# Mutations in a minibinder for glutathione S-transferase U11

The target was the C-terminal domain of glutathione S-transferase U11 from Arabidopsis thaliana.

Target sequence: DPFDRAVARFWDVYIDEHCFTSINGVAVAKGEENINAAIAKLEQCMALLEETFQECSKGRGFFGGENIGFIDIGFGSMLGPLTVLEKFTGVKFIHPENTPGLFHWADRFYAHEAVKPVMPDIEKLVQFARLKF

Starting binder sequence: SKRKRKKKKMRLLALIRITRILTRLELLYMGGKITKEQLKELKKIEKERGKRKLRREMEKEGDFSDEEIDEEYDKEQEDYKEYFKDN

The two are predicted to dock like this:
């Protein structure tokens, strides 16, 4: 459906330009003021994605509704990097109280049979990130 | 040293980038959105894009030779083979 593809492309671009850029920003920020500003920007992106989840899922399990769609894949591919940042900063970007939709969505996404074999081992990824610094 | 901090920053950004890109491509394949052949071709394209991006960033810093840039890319690819083969 061309309309659905257009909507998916919009969110792919938004996720790349705002959310993923914000992840990079937190990763490289120097100094407390710059780090806090970068965290705030990433938190704003999470809040918008929480709203988008509520609107797009329509009470179902995924951004694509009953099934994993392009938005789920686009955001889901950031969960590894996002978790690394949570470990480094001590900040929960996906939070059961602030982003409850995303919090429960992440559990469902990780559990999905098409997703489980693909997602990176978080502990290995964190260890790798720390060893390369 | 400032040079070592620049390398560490570039390695972290590269790790974040490649983790997201490879995970997304694998998810697209497992979700039936692309074929195995498309997955292979897209990985090649993203590898070349990553090499060009790393080169541009290291050239922008002005402190790195072409040989050093090639070495950083090769090291990055070896590390990712270890961590992504086991997913």
């Amino acid at each position: 459906d061309p309309f659905d593809r257009a909507v998916a492309r919009f969110w792919d671009v938004y996720i790349d330009e705002h959310c993923f850029t914000s992840i990079n920003g937190v990763a490289v920020a120097k100094g407390e003021e710059n780090i806090n500003a970068a965290i705030a920007k990433l938190e704003q992106c999470m809040a918008l994605l929480e709203e988008t989840f509520q609107e797009c899922s329509k009470g179902r399990g995924f951004f694509g509704g009953e099934n994993i769609g392009f938005i789920d894949i686009g955001f889901g591919s950031m969960l590894g990097p996002l978790t690394v940042l949570e470990k480094f900063t001590g900040v929960k970007f996906i939070h059961p109280e602030n982003t409850p939709g995303l919090f429960h969505w992440a559990d469902r996404f990780y559990a999905h049979e098409a997703v489980k074999p693909v997602m990176p081992d978080i502990e290995k990824l964190v260890q790798f990130a720390r060893l390369k610094f | 040293s400032k040079r070592k901090r620049k390398k560490k920053k570039m390695r972290l950004l590269a790790l974040i980038r490649i983790t997201r890109i490879l995970t997304r491509l694998e998810l697209l394949y497992m979700g039936g959105k692309i074929t195995k052949e498309q997955l292979k071709e897209l990985k090649k394209i993203e590898k070349e894009r990553g090499k060009r991006k790393l080169r541009r960033e290291m050239e922008k810093e002005g402190d790195f030779s072409d040989e050093e840039i090639d070495e950083e890319y090769d090291k990055e690819q070896e590390d990712y083979k270890e961590y992504f083969k086991d997913n």

All structures, and every verdict on whether a mutation strengthened, weakened or maintained binding, were computed rather than measured.

## The binder's tail and first helix

D86->Y, in the binder's C-terminal tail, left predicted affinity about level with that of the starting design, the initial template. D86 had formed a salt bridge with target K124, whereas the uncharged tyrosine found no stable partner. Packing of binder L12 against target A27, and of binder Y83 against target F128, also disappeared without evident cost.

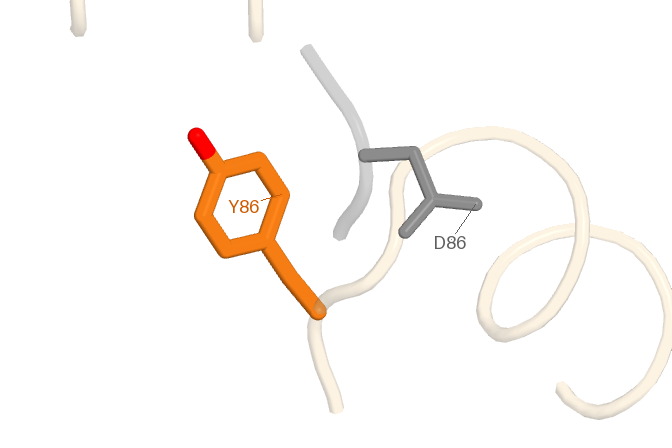
D86->Y, with the old binder laid onto the new pose, has the old side chain in gray and the new in orange; target residues, blue in close-ups, are too distant to appear here. The close-ups each come from a single predicted structure, whose polar contacts are dashed; the discussion ignores those that don't recur across predictions.

L27->R, in helix 1, underperformed badly in silico. The leucine had nestled among target I73, S77, F109, V115, V118 and M119, a largely hydrophobic pocket. The variant could not be reliably placed on the target, plausibly because burying a long, charged side chain there is costly.

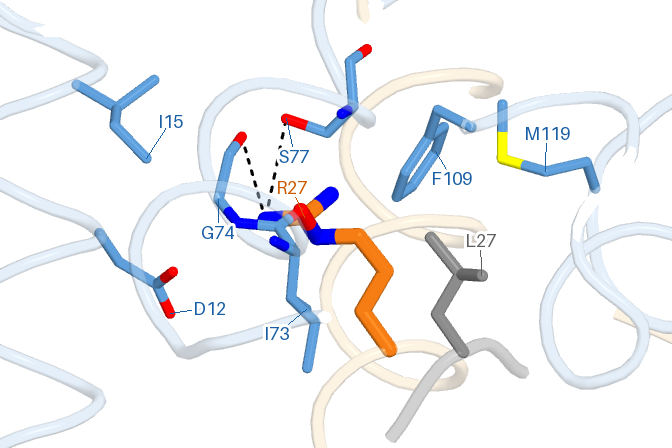
L27->R is shown with target D12, I15, I73, G74, S77, F109 and M119.

Predicted affinity was also far lower with L27->F, and again no dependable binding arrangement emerged. Phenylalanine is nonpolar like leucine but larger and flatter, suggesting that the pocket selected for shape as well as hydrophobicity.

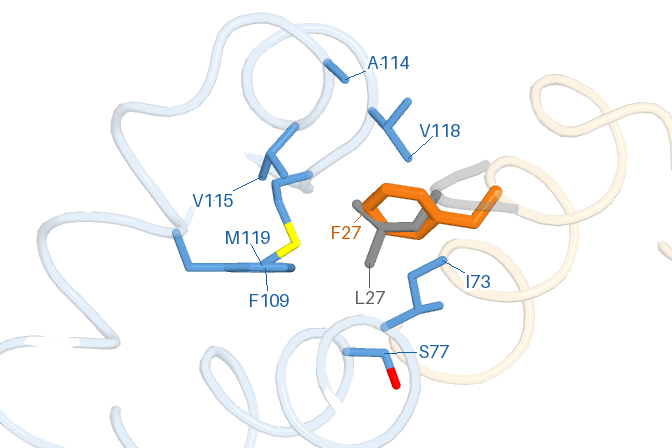
L27->F appears among target I73, S77, F109, V115, V118 and M119.

R5->M, near the start of helix 1, was comparable to the template by the score. The arginine had sat close to another positive charge, target K30. Methionine removed that possible repulsion but made no lasting contact of its own.

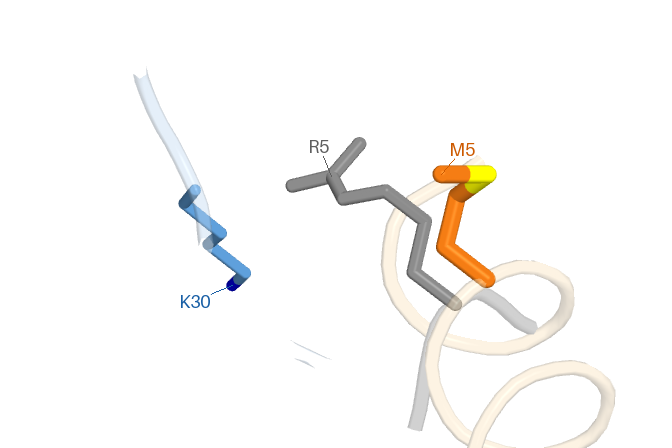
R5->M is drawn with target K30.

About a turn along the helix, K8->M made little difference to predicted affinity. The lysine had rested against target F133, while methionine did not settle on the target, so that contact probably contributed little.

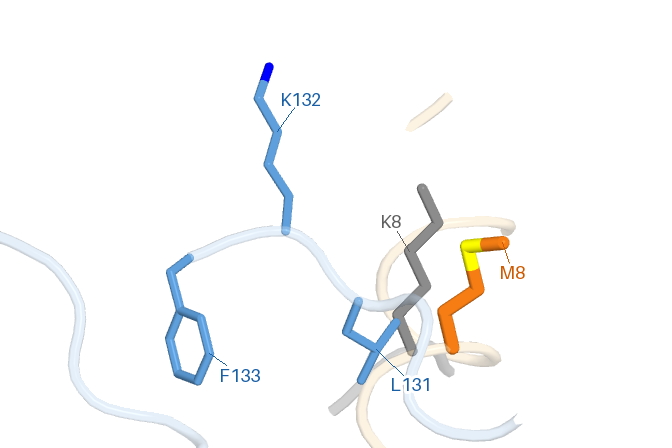
K8->M is shown with target L131, K132 and F133.

Back in the tail, D86->V performed much like the template in silico. The small, nonpolar valine gave up the salt bridge to target K124 and put nothing steady in its place.

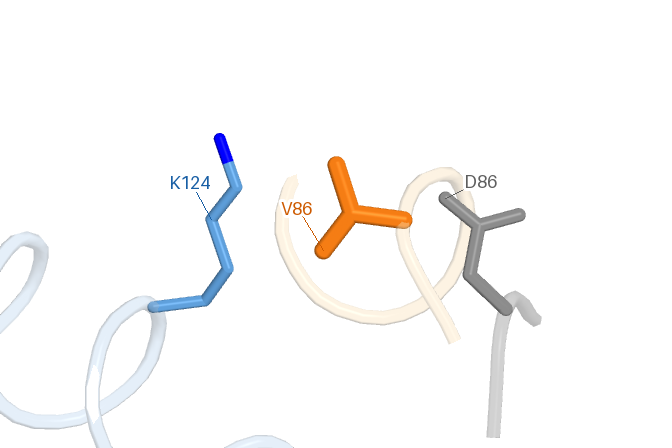
D86->V appears with target K124.

With D86->E, predicted affinity was essentially unchanged. Glutamate kept the negative charge but did not hold on to target K124. Since tyrosine, valine and glutamate all lost this bridge harmlessly, it appeared dispensable, as salt bridges on flexible tails often are.

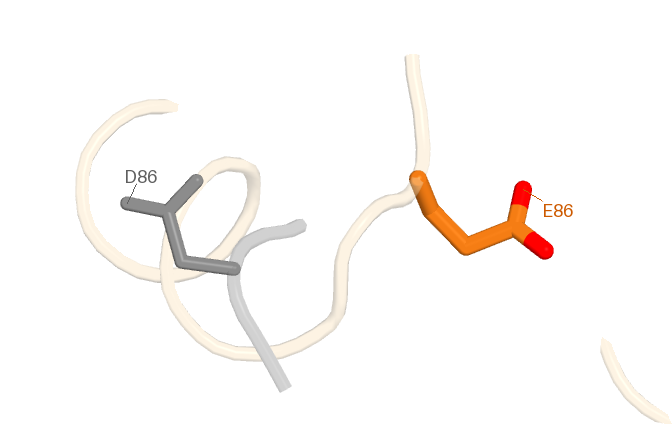
D86->E is shown with the old binder laid onto the new pose and no target residue in range.

The neighboring mutation N87->Y was superior by the score, and this variant became the template. The asparagine had only grazed target P117 through P120, and tyrosine made no persistent contact, so local packing did not explain the gain. The effect may have been indirect: binder L15 now reached target F133, and binder Y83 hydrogen-bonded to the backbone of target L125.

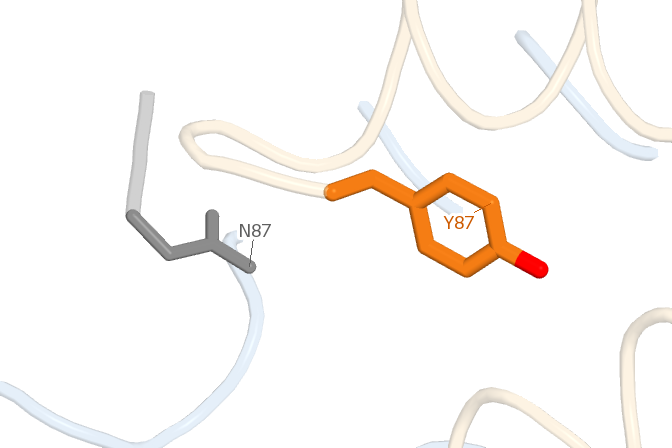
N87->Y is shown with the old binder overlaid on the new pose and no target residue near enough to draw.

## Along helix 1 and into the adjoining loop

T23->I had much lower predicted affinity than the new template. Threonine had lain against target S77 and M119; isoleucine kept S77 but traded M119 for P120. Binder L15 lost target L125, binder T19 lost target P120, and binder R11 approached the like-charged target K132. The bulkier side chain may have shifted how the helix sat.

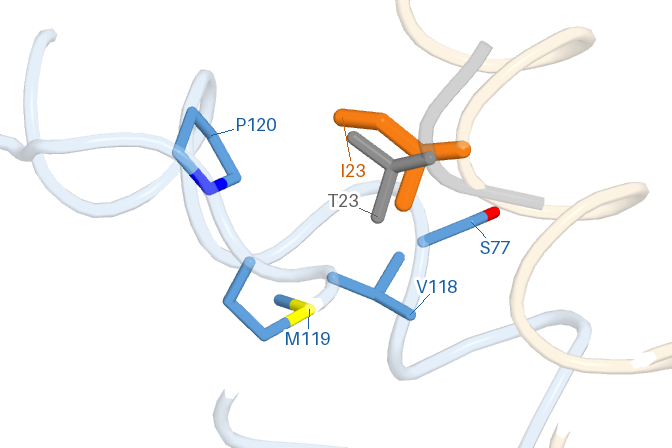
T23->I is drawn with target S77, V118, M119 and P120.

L12->I roughly matched the template in silico. Leucine had touched target A27 and F133, while its isomer touched only F133. A similarly sized hydrophobic residue apparently sufficed here.

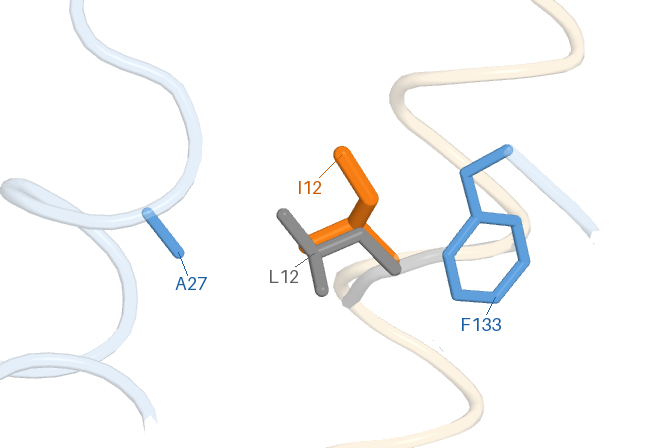
L12->I appears with target A27 and F133.

L27->F, now made on the template carrying Y87, was far inferior by the score. This time the ring was modelled in the pocket, keeping leucine's hydrophobic partners but losing target S77. Binder K9, T19 and R20 lost their respective contacts with target V28, P120 and the G74 backbone, although K9 gained a hydrogen bond to the backbone of target A29. Accommodating the ring seemed to disturb much of the helix.

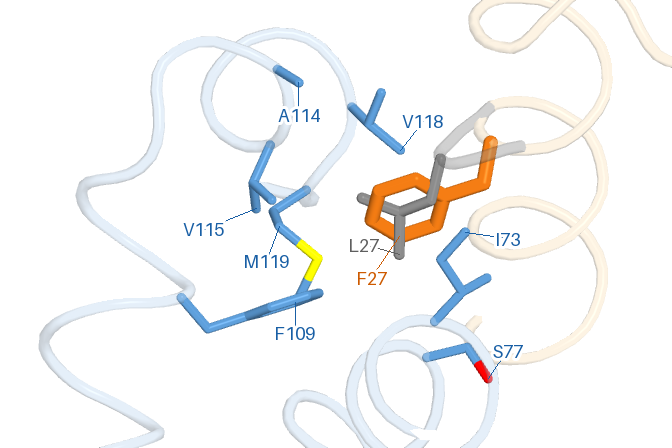
L27->F is shown with target I73, S77, F109, A114, V115, V118 and M119.

Predicted affinity fell sharply with M30->L, at the end of helix 1. Methionine had spanned target A114 and V118, but leucine reached only V118. Both are hydrophobic, so methionine's longer, unbranched chain was probably what suited this spot.

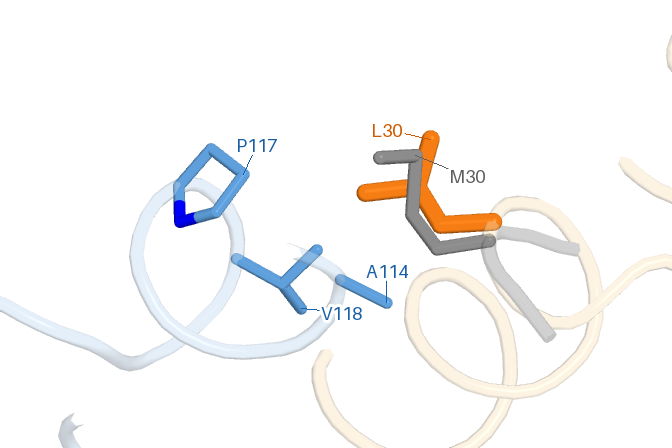
M30->L is drawn with target A114, P117 and V118.

L12->P underperformed the template in silico. Like isoleucine, proline kept target F133 and lost A27, so that loss alone was an unlikely cause. Proline lacks the backbone NH that helices use for hydrogen bonding, and may have distorted this one. Consistent with that, binder K8 and R11 slipped off target F133 and binder K9 off target V28, despite new contacts from binder M10 and K33.

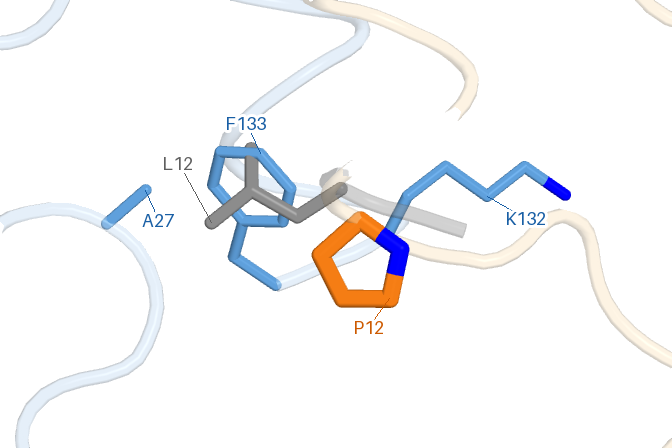
L12->P appears with target A27, K132 and F133.

In the loop after helix 1, K33->W was about equal to the template by the score and was not kept. Lysine had leaned on target F70, and tryptophan covered target G69 and I73 as well. Touching more surface did not by itself raise predicted affinity.

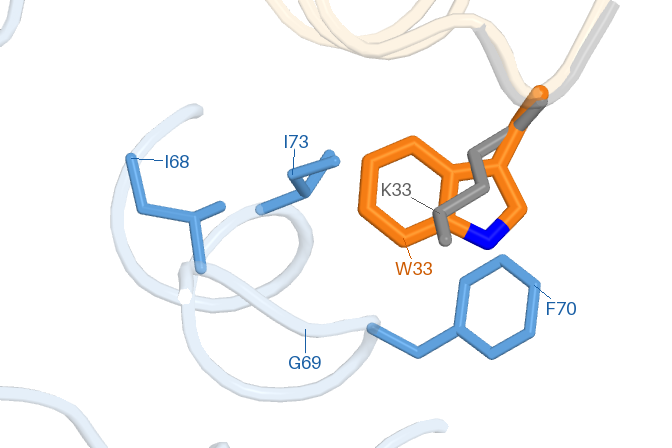
K33->W is shown with target I68, G69, F70 and I73.

## The central stretch of helix 1

T19->I gave higher predicted affinity and joined Y87 in the template. Threonine had contacted target P81 and P120, whereas isoleucine lay against P81 and L125. Replacing a hydroxyl with hydrocarbon likely suited these nonpolar neighbors. Other contacts shifted both ways: binder R17 gained target F20, for example, while binder L15 lost target L125.

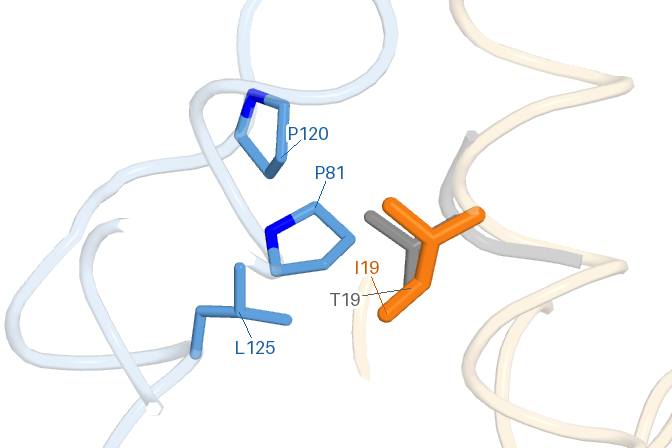
T19->I is drawn with target P81, P120 and L125.

Against this template, L15->E underperformed by a wide margin in silico. Leucine had packed against target F128 and K132. Glutamate retained only F128 and formed no salt bridge with the lysine, probably leaving an uncompensated charge beside an aromatic ring. Losses elsewhere included a bridge from binder K53 to target D16.

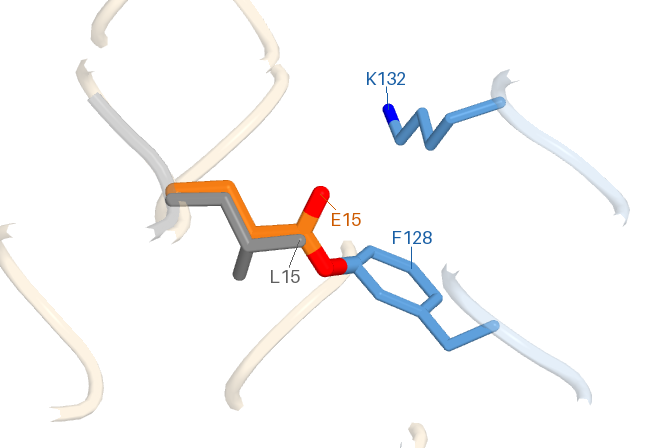
L15->E appears with target F128 and K132.

R24->H was markedly inferior by the score. Arginine had formed a salt bridge with target D12 and touched target S77. Histidine, shorter and mostly neutral, sat against target I73, G74 and S77 with no bridge, suggesting that packing could not replace arginine's reach and charge.

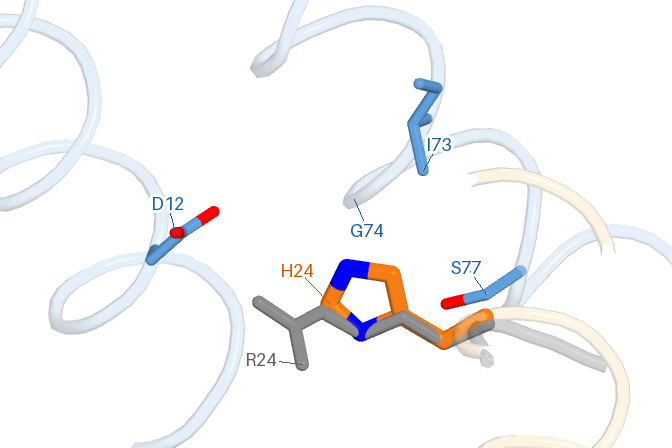
R24->H is shown with target D12, I73, G74 and S77.

R20->V outperformed the template in silico and was carried forward. Valine preserved arginine's packing against target F20, S77 and M78, but gave up the salt bridge to target D16 and the hydrogen bonds to target S77 and the G74 backbone. Binder R24 left target D12 and took over those same polar interactions. A compact nonpolar residue may therefore have fitted the hydrophobic surface while an arginine one turn away satisfied the polar groups.

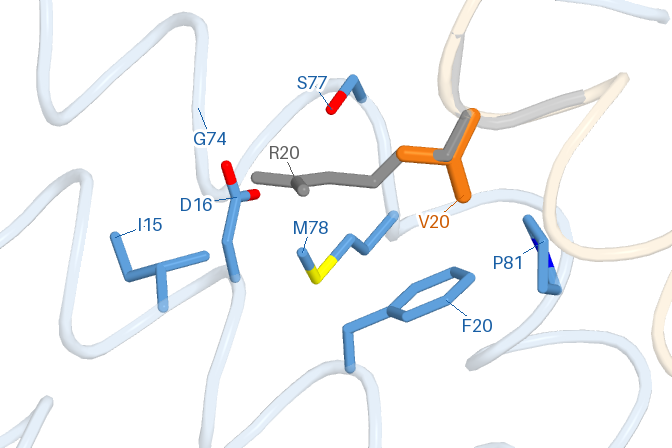
R20->V is drawn with target I15, D16, F20, G74, S77, M78 and P81.

L27->Q lowered predicted affinity greatly. Leucine had still occupied its hydrophobic pocket, but the glutamine variant yielded no trustworthy placement. Glutamine is near leucine in size yet polar, so together with arginine and phenylalanine it implied a need for both the appropriate shape and a nonpolar surface.

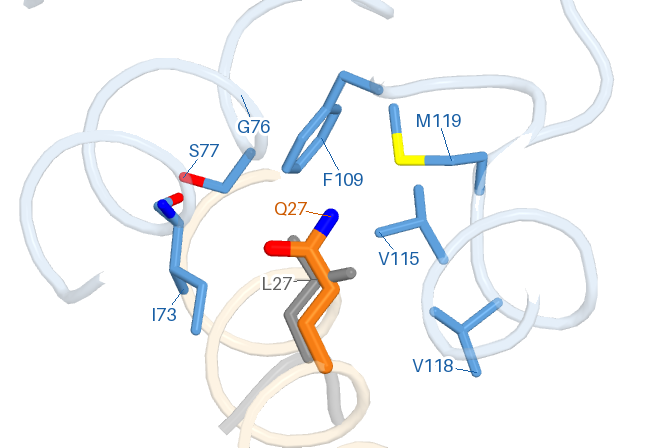
L27->Q appears among target I73, G76, S77, F109, V115, V118 and M119.

## The interface as a whole

The best design combined N87->Y, T19->I and R20->V. It was far superior to the start by the score, and its interface was modelled with confidence.

Best binder sequence: SKRKRKKKKMRLLALIRIIVILTRLELLYMGGKITKEQLKELKKIEKERGKRKLRREMEKEGDFSDEEIDEEYDKEQEDYKEYFKDY

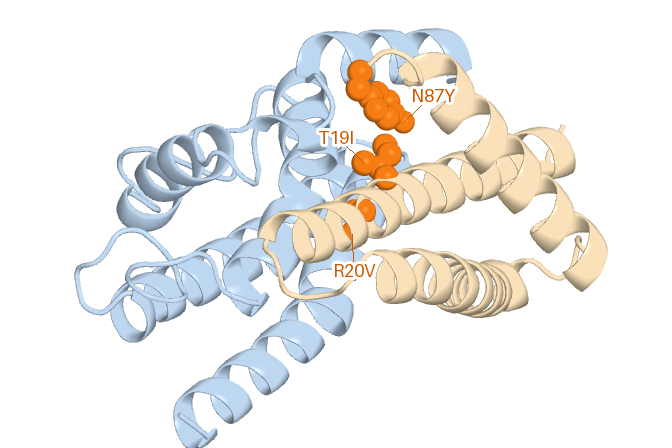
The final complex has the target in pale blue and the binder in pale orange, with the mutated side chains I19, V20 and Y87 as orange spheres.

The predictions favored a binder whose first helix presented a closely fitted, mostly hydrophobic face. That meant leucine at 27 for the pocket around target F109, methionine at 30 across target A114 and V118, and leucine at 15 against target F128. It also meant isoleucine at 19 beside target P81 and L125, and valine at 20 beside target F20 and M78. Near target S77, they preferred a small threonine at 23 and an arginine at 24 able to reach an acidic partner. Binder Y80, Y83 and F84 supplied aromatic packing around target F128, though they were never varied, and tyrosine was favored at 87 without a clear contact to explain it.

Binder positions 5, 8, 33 and 86 tolerated the mutations tried. The changes to avoid, by these predictions, were charge, polarity or an aromatic ring at 27, extra bulk at 23, a shorter branched chain at 30, an acid at 15, histidine at 24, and proline within the helix at 12.